The starting design is a 67-residue minibinder that rests its second and third helices against endoribonuclease YbeY from Chloroflexota. All structures and binding outcomes here are computed predictions, not measurements.

Target sequence: MSQENIIVNVIVTPKTKNKVNPSIIKHAAQATLRAEGKTRASLSVKVTDDQEMQLLNKTYRNTDSTTDVLAFNQDYIDPETDLLYLGDIVISYEQAKLQADEHKWAVHEECALLTIHGTLHLLGYDHSNPEEKDEMWNKQNNILRCVMISGMEDSA

Starting design: SERKRRLEEELKEVLLEVEEAAKEKGDPEIRANPEAVYRLFVPHMSEKRLEFNIQRFKRMLEEVRAR

This is the structural model for those sequences.
């Protein structure tokens, strides 16, 4: 019988390491993969600053790039783990904080949402039309709710 | 380690060559250009991942140059 093996690598920079909760990001990606039936996969999430994000945006000017999160499919079998490596998610801390303030919630909640969003993109979801946007939004909200409930129970 | 550092430098060099070759072909809209992202992740890769990705991008470089 196959068992679940989900590996999420969360990377922070010296500038962001005390400002984010890597455990919430890891849970958000794991919950997304579980919800989508991807129980043998891996991916990475880096929380970085606007300067690195701006450099990435210069490189990919013709892609659908926001300044808050980017997702890059890699889709290869990782030679170290033998898992499908889905790809990389990069989050700007400054944009996440601005959006968290607009949403009137904590920055770790916004990082969880952006992680879910990026993970769904790695899995092939898109929001290029209204139907896809609504479907993706509903999935994101459902998964986020589960992550926030589980996080509260773990902290007790 | 010294070997890991050499692999990191080799991967970064190959990534730069792919980027330059794509620009020379006048194809700036190659969507799957993961080289910039890998620069952010290279310091965190194991030697096995570095070796694998060096070969992966060398194959991509050959394909770009052949066009």
């Amino acid at each position: 019988m196959s068992q679940e093996n989900i590996i999420v690598n969360v990377i922070v920079t010296p500038k962001t390491k005390n400002k984010v909760n890597p455990s919430i990001i890891k849970h958000a990606a794991q919950a997304t993969l579980r919800a989508e039936g991807k129980t043998r996969a891996s991916l990475s999430v880096k929380v970085t600053d606007d300067q690195e994000m701006q450099l990435l945006n210069k490189t990919y000017r013709n892609t659908d790039s926001t300044t808050d999160v980017l997702a890059f499919n890699q889709d290869y079998i990782d030679p170290e783990t033998d898992l499908l490596y889905l790809g990389d998610i990069v989050i700007s801390y400054e944009q996440a904080k601005l959006q968290a303030d607009e949403h009137k919630w904590a920055v770790h909640e916004e990082c969880a949402l952006l992680t879910i969003h990026g993970t769904l993109h790695l899995l092939g979801y898109d929001h290029s039309n209204p139907e896809e946007k609504d479907e993706m939004w509903n999935k994101q909200n459902n998964i986020l709710r589960c992550v926030m409930i589980s996080g509260m129970e773990d902290s007790a | 380690s010294e070997r890991k550092r050499r692999l990191e430098e080799e991967l970064k060099e190959v990534l730069l060559e792919v980027e330059e070759a794509a620009k020379e072909k006048g194809d700036p809209e190659i969507r799957a250009n993961p080289e910039a992202v890998y620069r952010l992740f290279v310091p965190h890769m194991s030697e096995k991942r570095l070796e694998f990705n060096i070969q992966r991008f060398k194959r991509m470089l050959e394909e770009v140059r052949a066009r």

On binder helix 2, N33 and A36 lie against target Y60, V37 against target F72, and Y38 against target Q74 and Y76. Binder L40 meets target E52, L56 and V90, while binder F41 and H44 cover the strands around target I11. From the following loop and helix 3, binder S46, R49, F52, N53 and R56 engage the target stretch from Q74 to E80. Each mutant edits the reference, meaning the best binder so far.

Q: If you try L40W in the binder, what outcome for binding do you anticipate?

A: A predicted decline. The leucine fits against target E52, L56 and V90. Tryptophan may be too large for that space, though the mutant has no reliable modelled placement to confirm this.

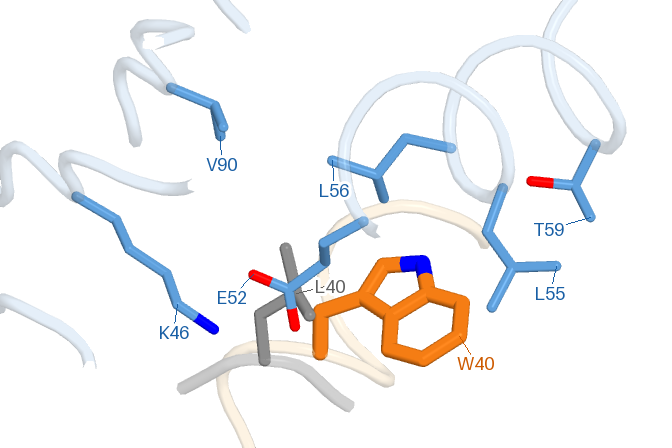
L40W is shown with target K46, E52, L56 and V90, with the old side chain gray, the new one orange and target residues blue. These views use one predicted model apiece and draw its polar contacts as dashes; the text goes by what most predictions agree on, which may be fewer bonds.

Q: How is binding affected by N53L?

A: Hardly at all, in the prediction, so the reference stands. On helix 3, asparagine's hydrogen bond to target Y76 gives way to leucine's nonpolar contact with the same residue, apparently an even trade.

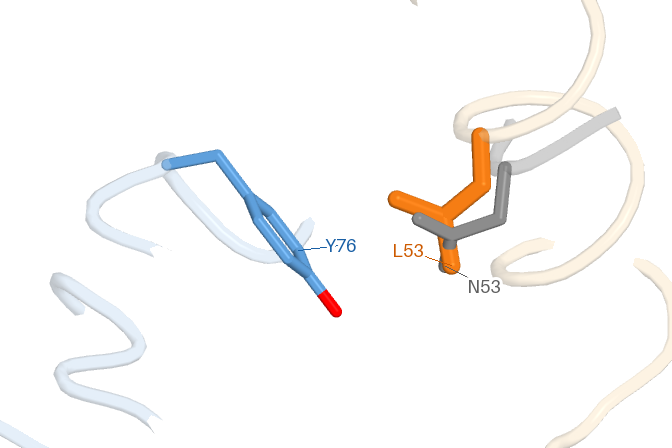
N53L is shown beside target Y76.

Q: Does Y38T leave the binder's affinity intact?

A: No, predicted affinity increases, and this mutant becomes the reference. Tyrosine leans on target Q74 and hydrogen-bonds to target Y76, whereas threonine hydrogen-bonds to Q74. Binder R56 also gains a bond to that glutamine's backbone, suggesting that the smaller side chain lets these polar groups settle together.

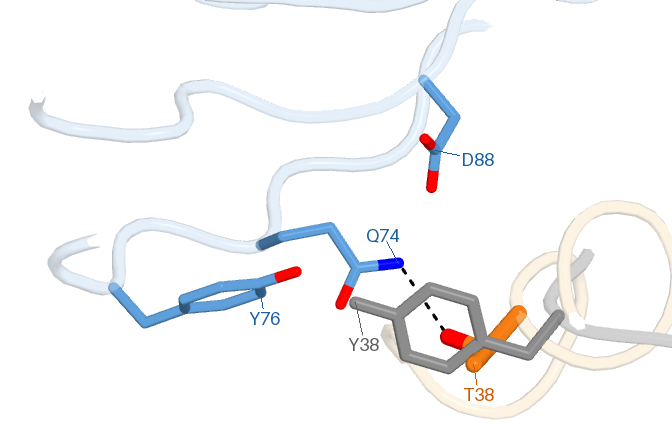
Y38T is shown with target Q74, Y76 and D88.

Q: What do you anticipate for binding if you try R56L?

A: A large predicted decline, with no dependable bound arrangement. The arginine on helix 3 hydrogen-bonds to the backbone and side chain of target Q74 and lies along target Y76. Leucine cannot form those bonds, which probably explains the loss.

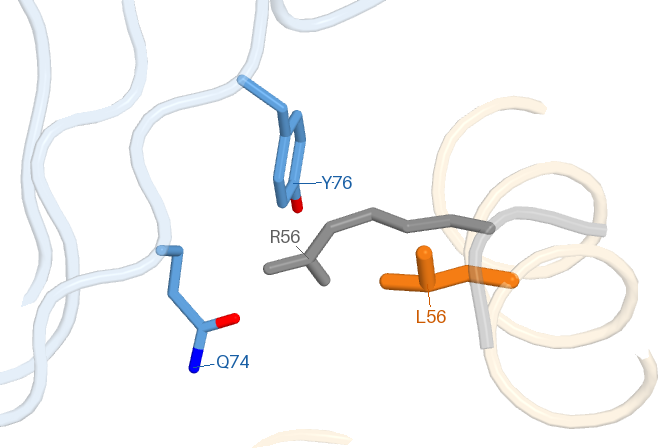
R56L is shown with target Q74 and Y76.

Q: How is binding affected by I30F, K48A and R56S together?

A: Very negatively, in the prediction, and the binder's placement becomes uncertain. In the reference, I30 grazes target Y60, K48 bonds to the backbone of target P79 and contacts target E80, and R56 holds target Q74. Losing the arginine is a likely cause, given R56L, but the other edits may contribute.

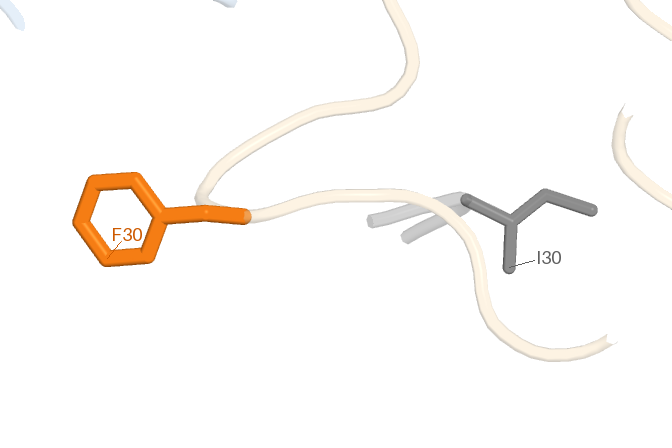
I30F is shown laid onto the earlier design's pose, with no target residue close enough to draw.

Q: Do P34Q and E35L leave affinity intact?

A: No, computed affinity rises, and both helix 2 edits are kept. Glutamine skims target N73 and Q74, as proline does, and also brushes target F72. Neither residue at binder position 35 makes a lasting contact here, but binder N33 gains contact with target Y60. These small shifts do not clearly explain the gain or assign it to either edit.

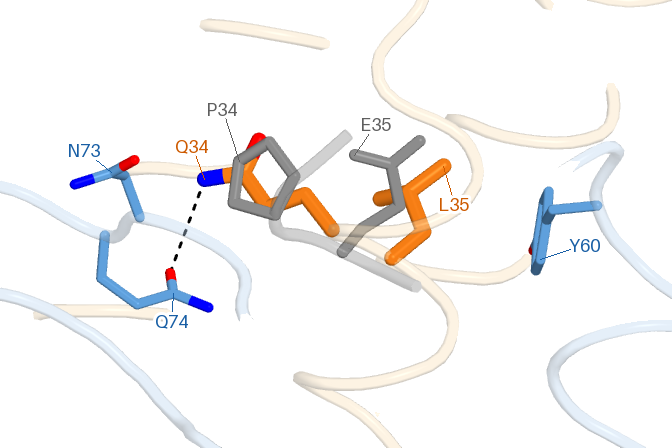
P34Q and E35L are shown with target Y60, N73 and Q74.

Q: If you try L40F, what outcome do you expect?

A: A decline in predicted binding. In this reference, leucine contacts target K46, E52 and V90. Phenylalanine keeps target E52 and reaches L56 but loses K46 and V90. As with tryptophan, an aromatic ring seems too bulky where the target's helix meets its strands.

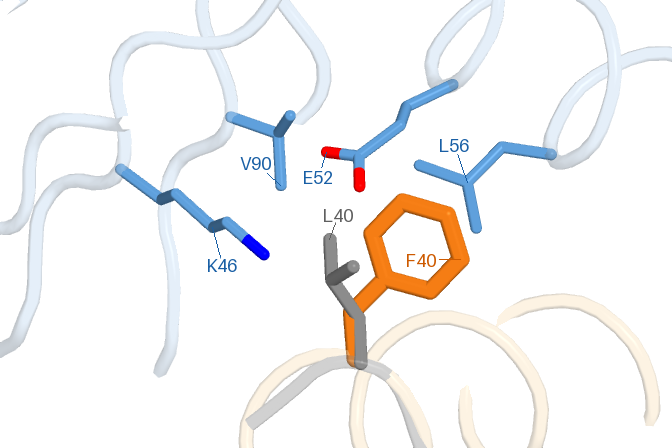
L40F is shown with target K46, E52, L56 and V90.

Q: How is binding affected by V37G?

A: Positively, as modelled, and this mutant is the new reference. Valine presses against target F72 and D88, which glycine only grazes. However, binder A36 now reaches target F72, and binder Q34 settles against target Q74, bonding to it through its own backbone. Removing the side chain may let helix 2 sit closer, outweighing the lost contacts of binder N33 with target Y60 and binder F41 with target V90.

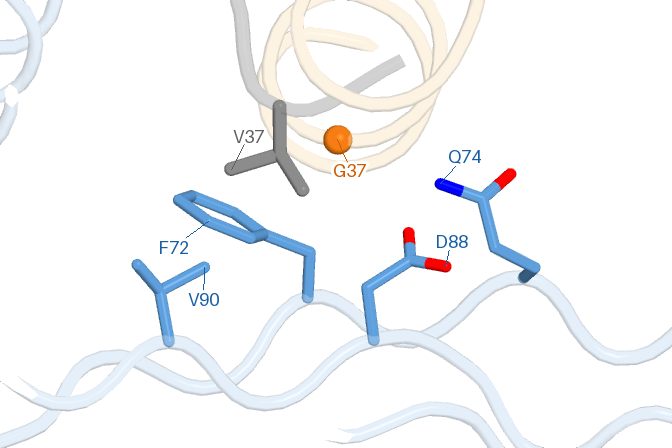
V37G is shown with target F72, Q74, D88 and V90.

Q: Does S46A leave affinity intact?

A: Yes, predicted affinity is about the same, and the reference keeps its serine. Alanine gives up this loop residue's hydrogen bond to target E80, and binder Q34 eases off target Q74. New hydrogen bonds from binder N33, Q34 and K48 to target Q74, N73 and P79, respectively, may compensate.

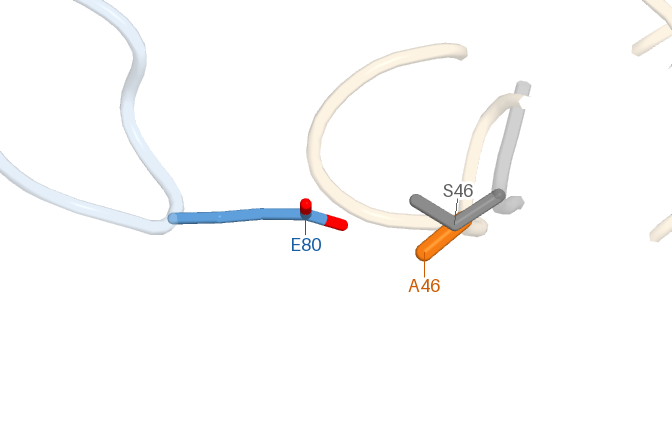
S46A is shown beside target E80.

Q: What do you anticipate from combining E17K, N33D and N53L?

A: Weaker predicted binding. Binder position 17, on helix 1, stays off the interface. Where the asparagines make only faint contacts, D33 forms a salt bridge with target R61 and engages target F72 and N73, while L53 rests on target Y76. Yet binder T38 loses its bond to target Q74, and binder L40 and K48 lose target E52 and E80, respectively. These losses may outweigh the gains, though no single edit can be blamed.

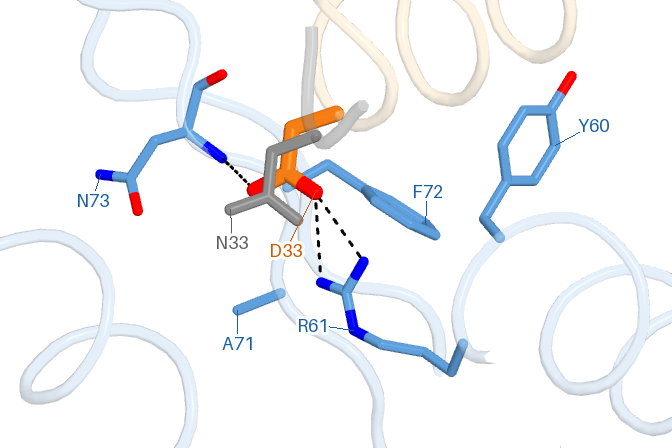
N33D is shown with target Y60, R61, F72 and N73.

Q: How is binding affected by N53F?

A: Very negatively, by the prediction. Phenylalanine makes fuller contact with target Y76 than asparagine does, but binder Q34 loses its packing against target Q74, and binder L40 loses target E52 and V90. Since leucine alone is tolerated in the starting design, the larger ring may be shifting the binder at helix 2's expense.

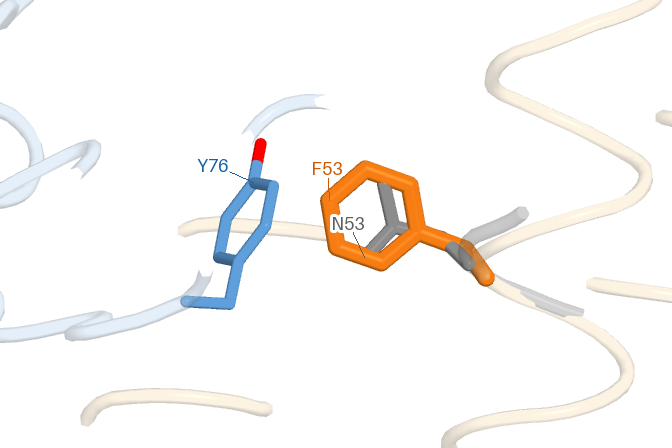
N53F is shown beside target Y76.

Q: Do A32F, H44S and N53Y leave affinity intact?

A: No, predicted affinity drops sharply. Binder F32 gains fuller contact with target Y60, and binder Y53 lies against target Y76 and hydrogen-bonds to it. But serine loses most of histidine's contact with target I11, binder L40 leaves target V90, and binder R56 loses its bond to the side chain of target Q74. A ring at position 53 is again a suspect, although the edits are not separated.

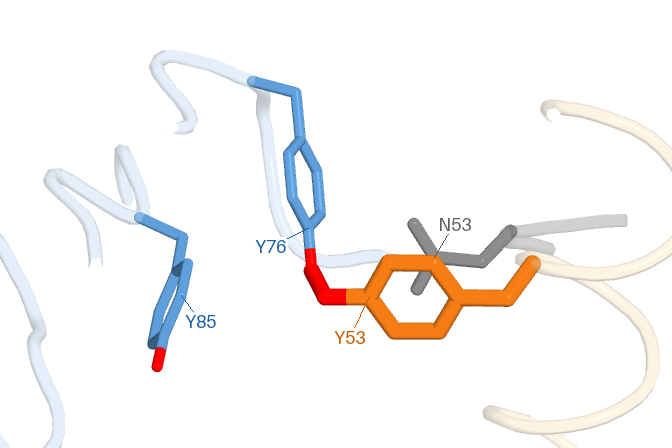
N53Y is shown with target Y76 and Y85.

Q: If you try P28F, what outcome for binding do you anticipate?

A: A predicted improvement, which is carried forward. The proline, early in helix 2, has no stable target contact, whereas phenylalanine reaches target Y60, plausibly extending the interface through aromatic packing. Binder Q34 loses packing against target Q74, but the backbone of binder N33 bonds to that residue, and binder K48 bonds to the backbone of target P79.

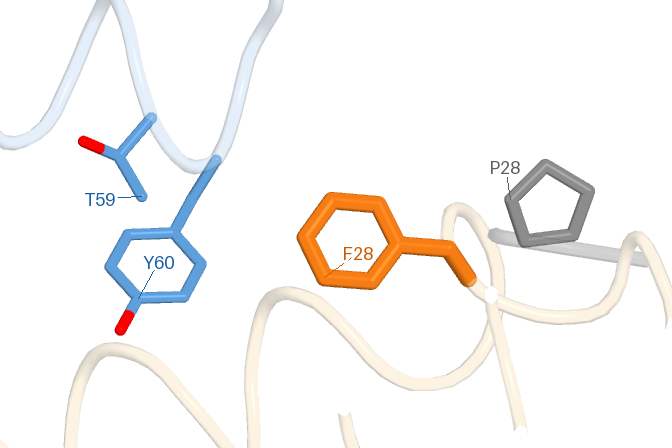
P28F is shown with target T59 and Y60.

Q: How is binding affected by A32V, S46A and F52R?

A: Negatively, as computed. Binder V32 keeps alanine's contact with target Y60, while A46 loses serine's bond to target E80. Binder R52 trades phenylalanine's packing against target Y76 and P79 for salt bridges with target D78 and E80. Target Y60 gains a bond from binder R39 but loses binder F28. Since S46A alone is neutral in an earlier reference, the other edits are likelier causes, perhaps through lost aromatic packing.

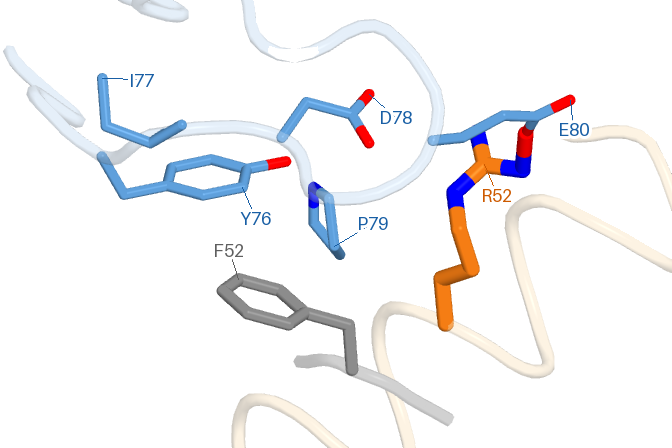
F52R is shown with target Y76, D78, P79 and E80.

Q: Does K48R leave affinity intact?

A: Yes, predicted affinity holds, and the reference is unchanged. Both long, positive side chains bond to the backbone of target P79 and lie against target P79 and E80, so they appear interchangeable.

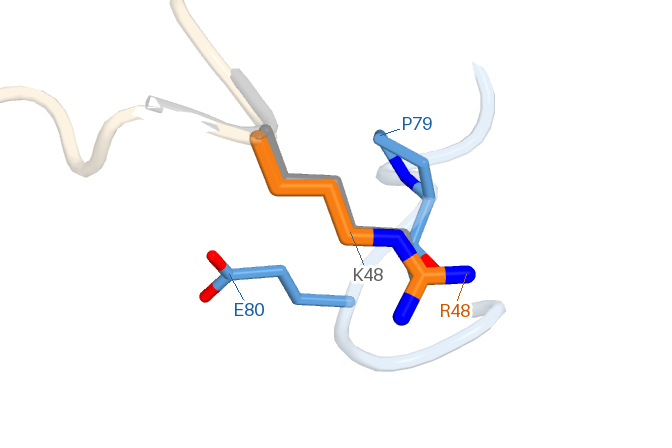
K48R is shown with target P79 and E80.

Q: What do you anticipate if you try R31Y, N33D and L40A together?

A: Better predicted binding, and all three edits enter the reference. Binder position 31 has no persistent contact before or after. D33 turns asparagine's hydrogen bond with target R61 into a salt bridge. A40 gives up leucine's packing but touches target L56, and its backbone bonds to target K46. Binder F41 gains target V45 and V90, and binder H44 bonds to target K46. Alanine may let the helix approach the strands, but no edit is isolated, and N33D also occurs in a mutant that fares worse.

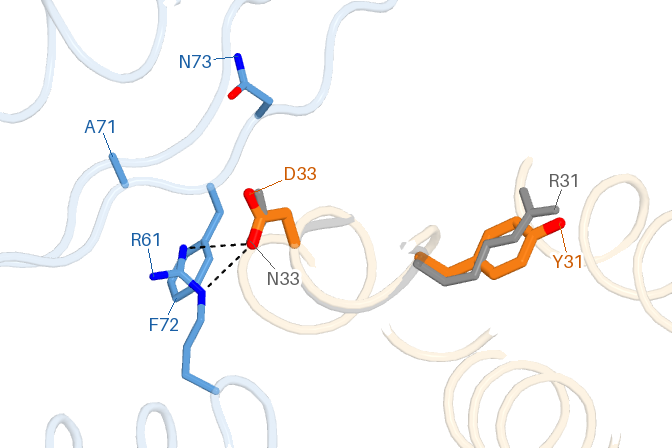
N33D and R31Y are shown with target R61, A71, F72 and N73.

That mutant is the best design overall, with a confidently modelled interface and far better predicted binding than the start. It carries P28F, R31Y, N33D, P34Q, E35L, V37G, Y38T and L40A.

Final design: SERKRRLEEELKEVLLEVEEAAKEKGDFEIYADQLAGTRAFVPHMSEKRLEFNIQRFKRMLEEVRAR

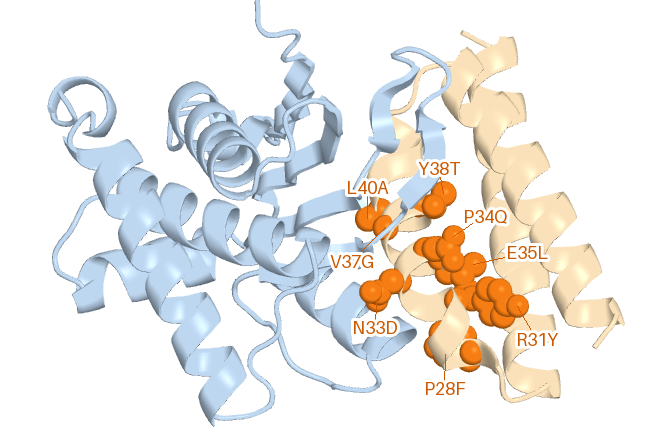
The final complex is shown with the target pale blue, the binder pale orange and side chains that differ from the start as orange spheres.

Against this target, the predictions favor a close-fitting helix 2 with small residues facing the surface: glycine at 37, a hydrogen-bonding threonine at 38 and, on evidence from a combined mutant, alanine at 40. Nonpolar binder residues F28, L35 and A36 gather around target Y60, and binder D33 pairs with target R61. Binder F41 and H44 cover the strands around target I11 and K46, though neither is tested alone.

On helix 3, the predictions favor arginine at 56 to hydrogen-bond with target Q74, lysine or arginine at 48 beside target P79 and E80, and probably phenylalanine at 52 against target Y76 and P79. They disfavor replacing binder R56, placing aromatic rings at binder positions 40 or 53, and adding a local contact at the cost of the fit elsewhere.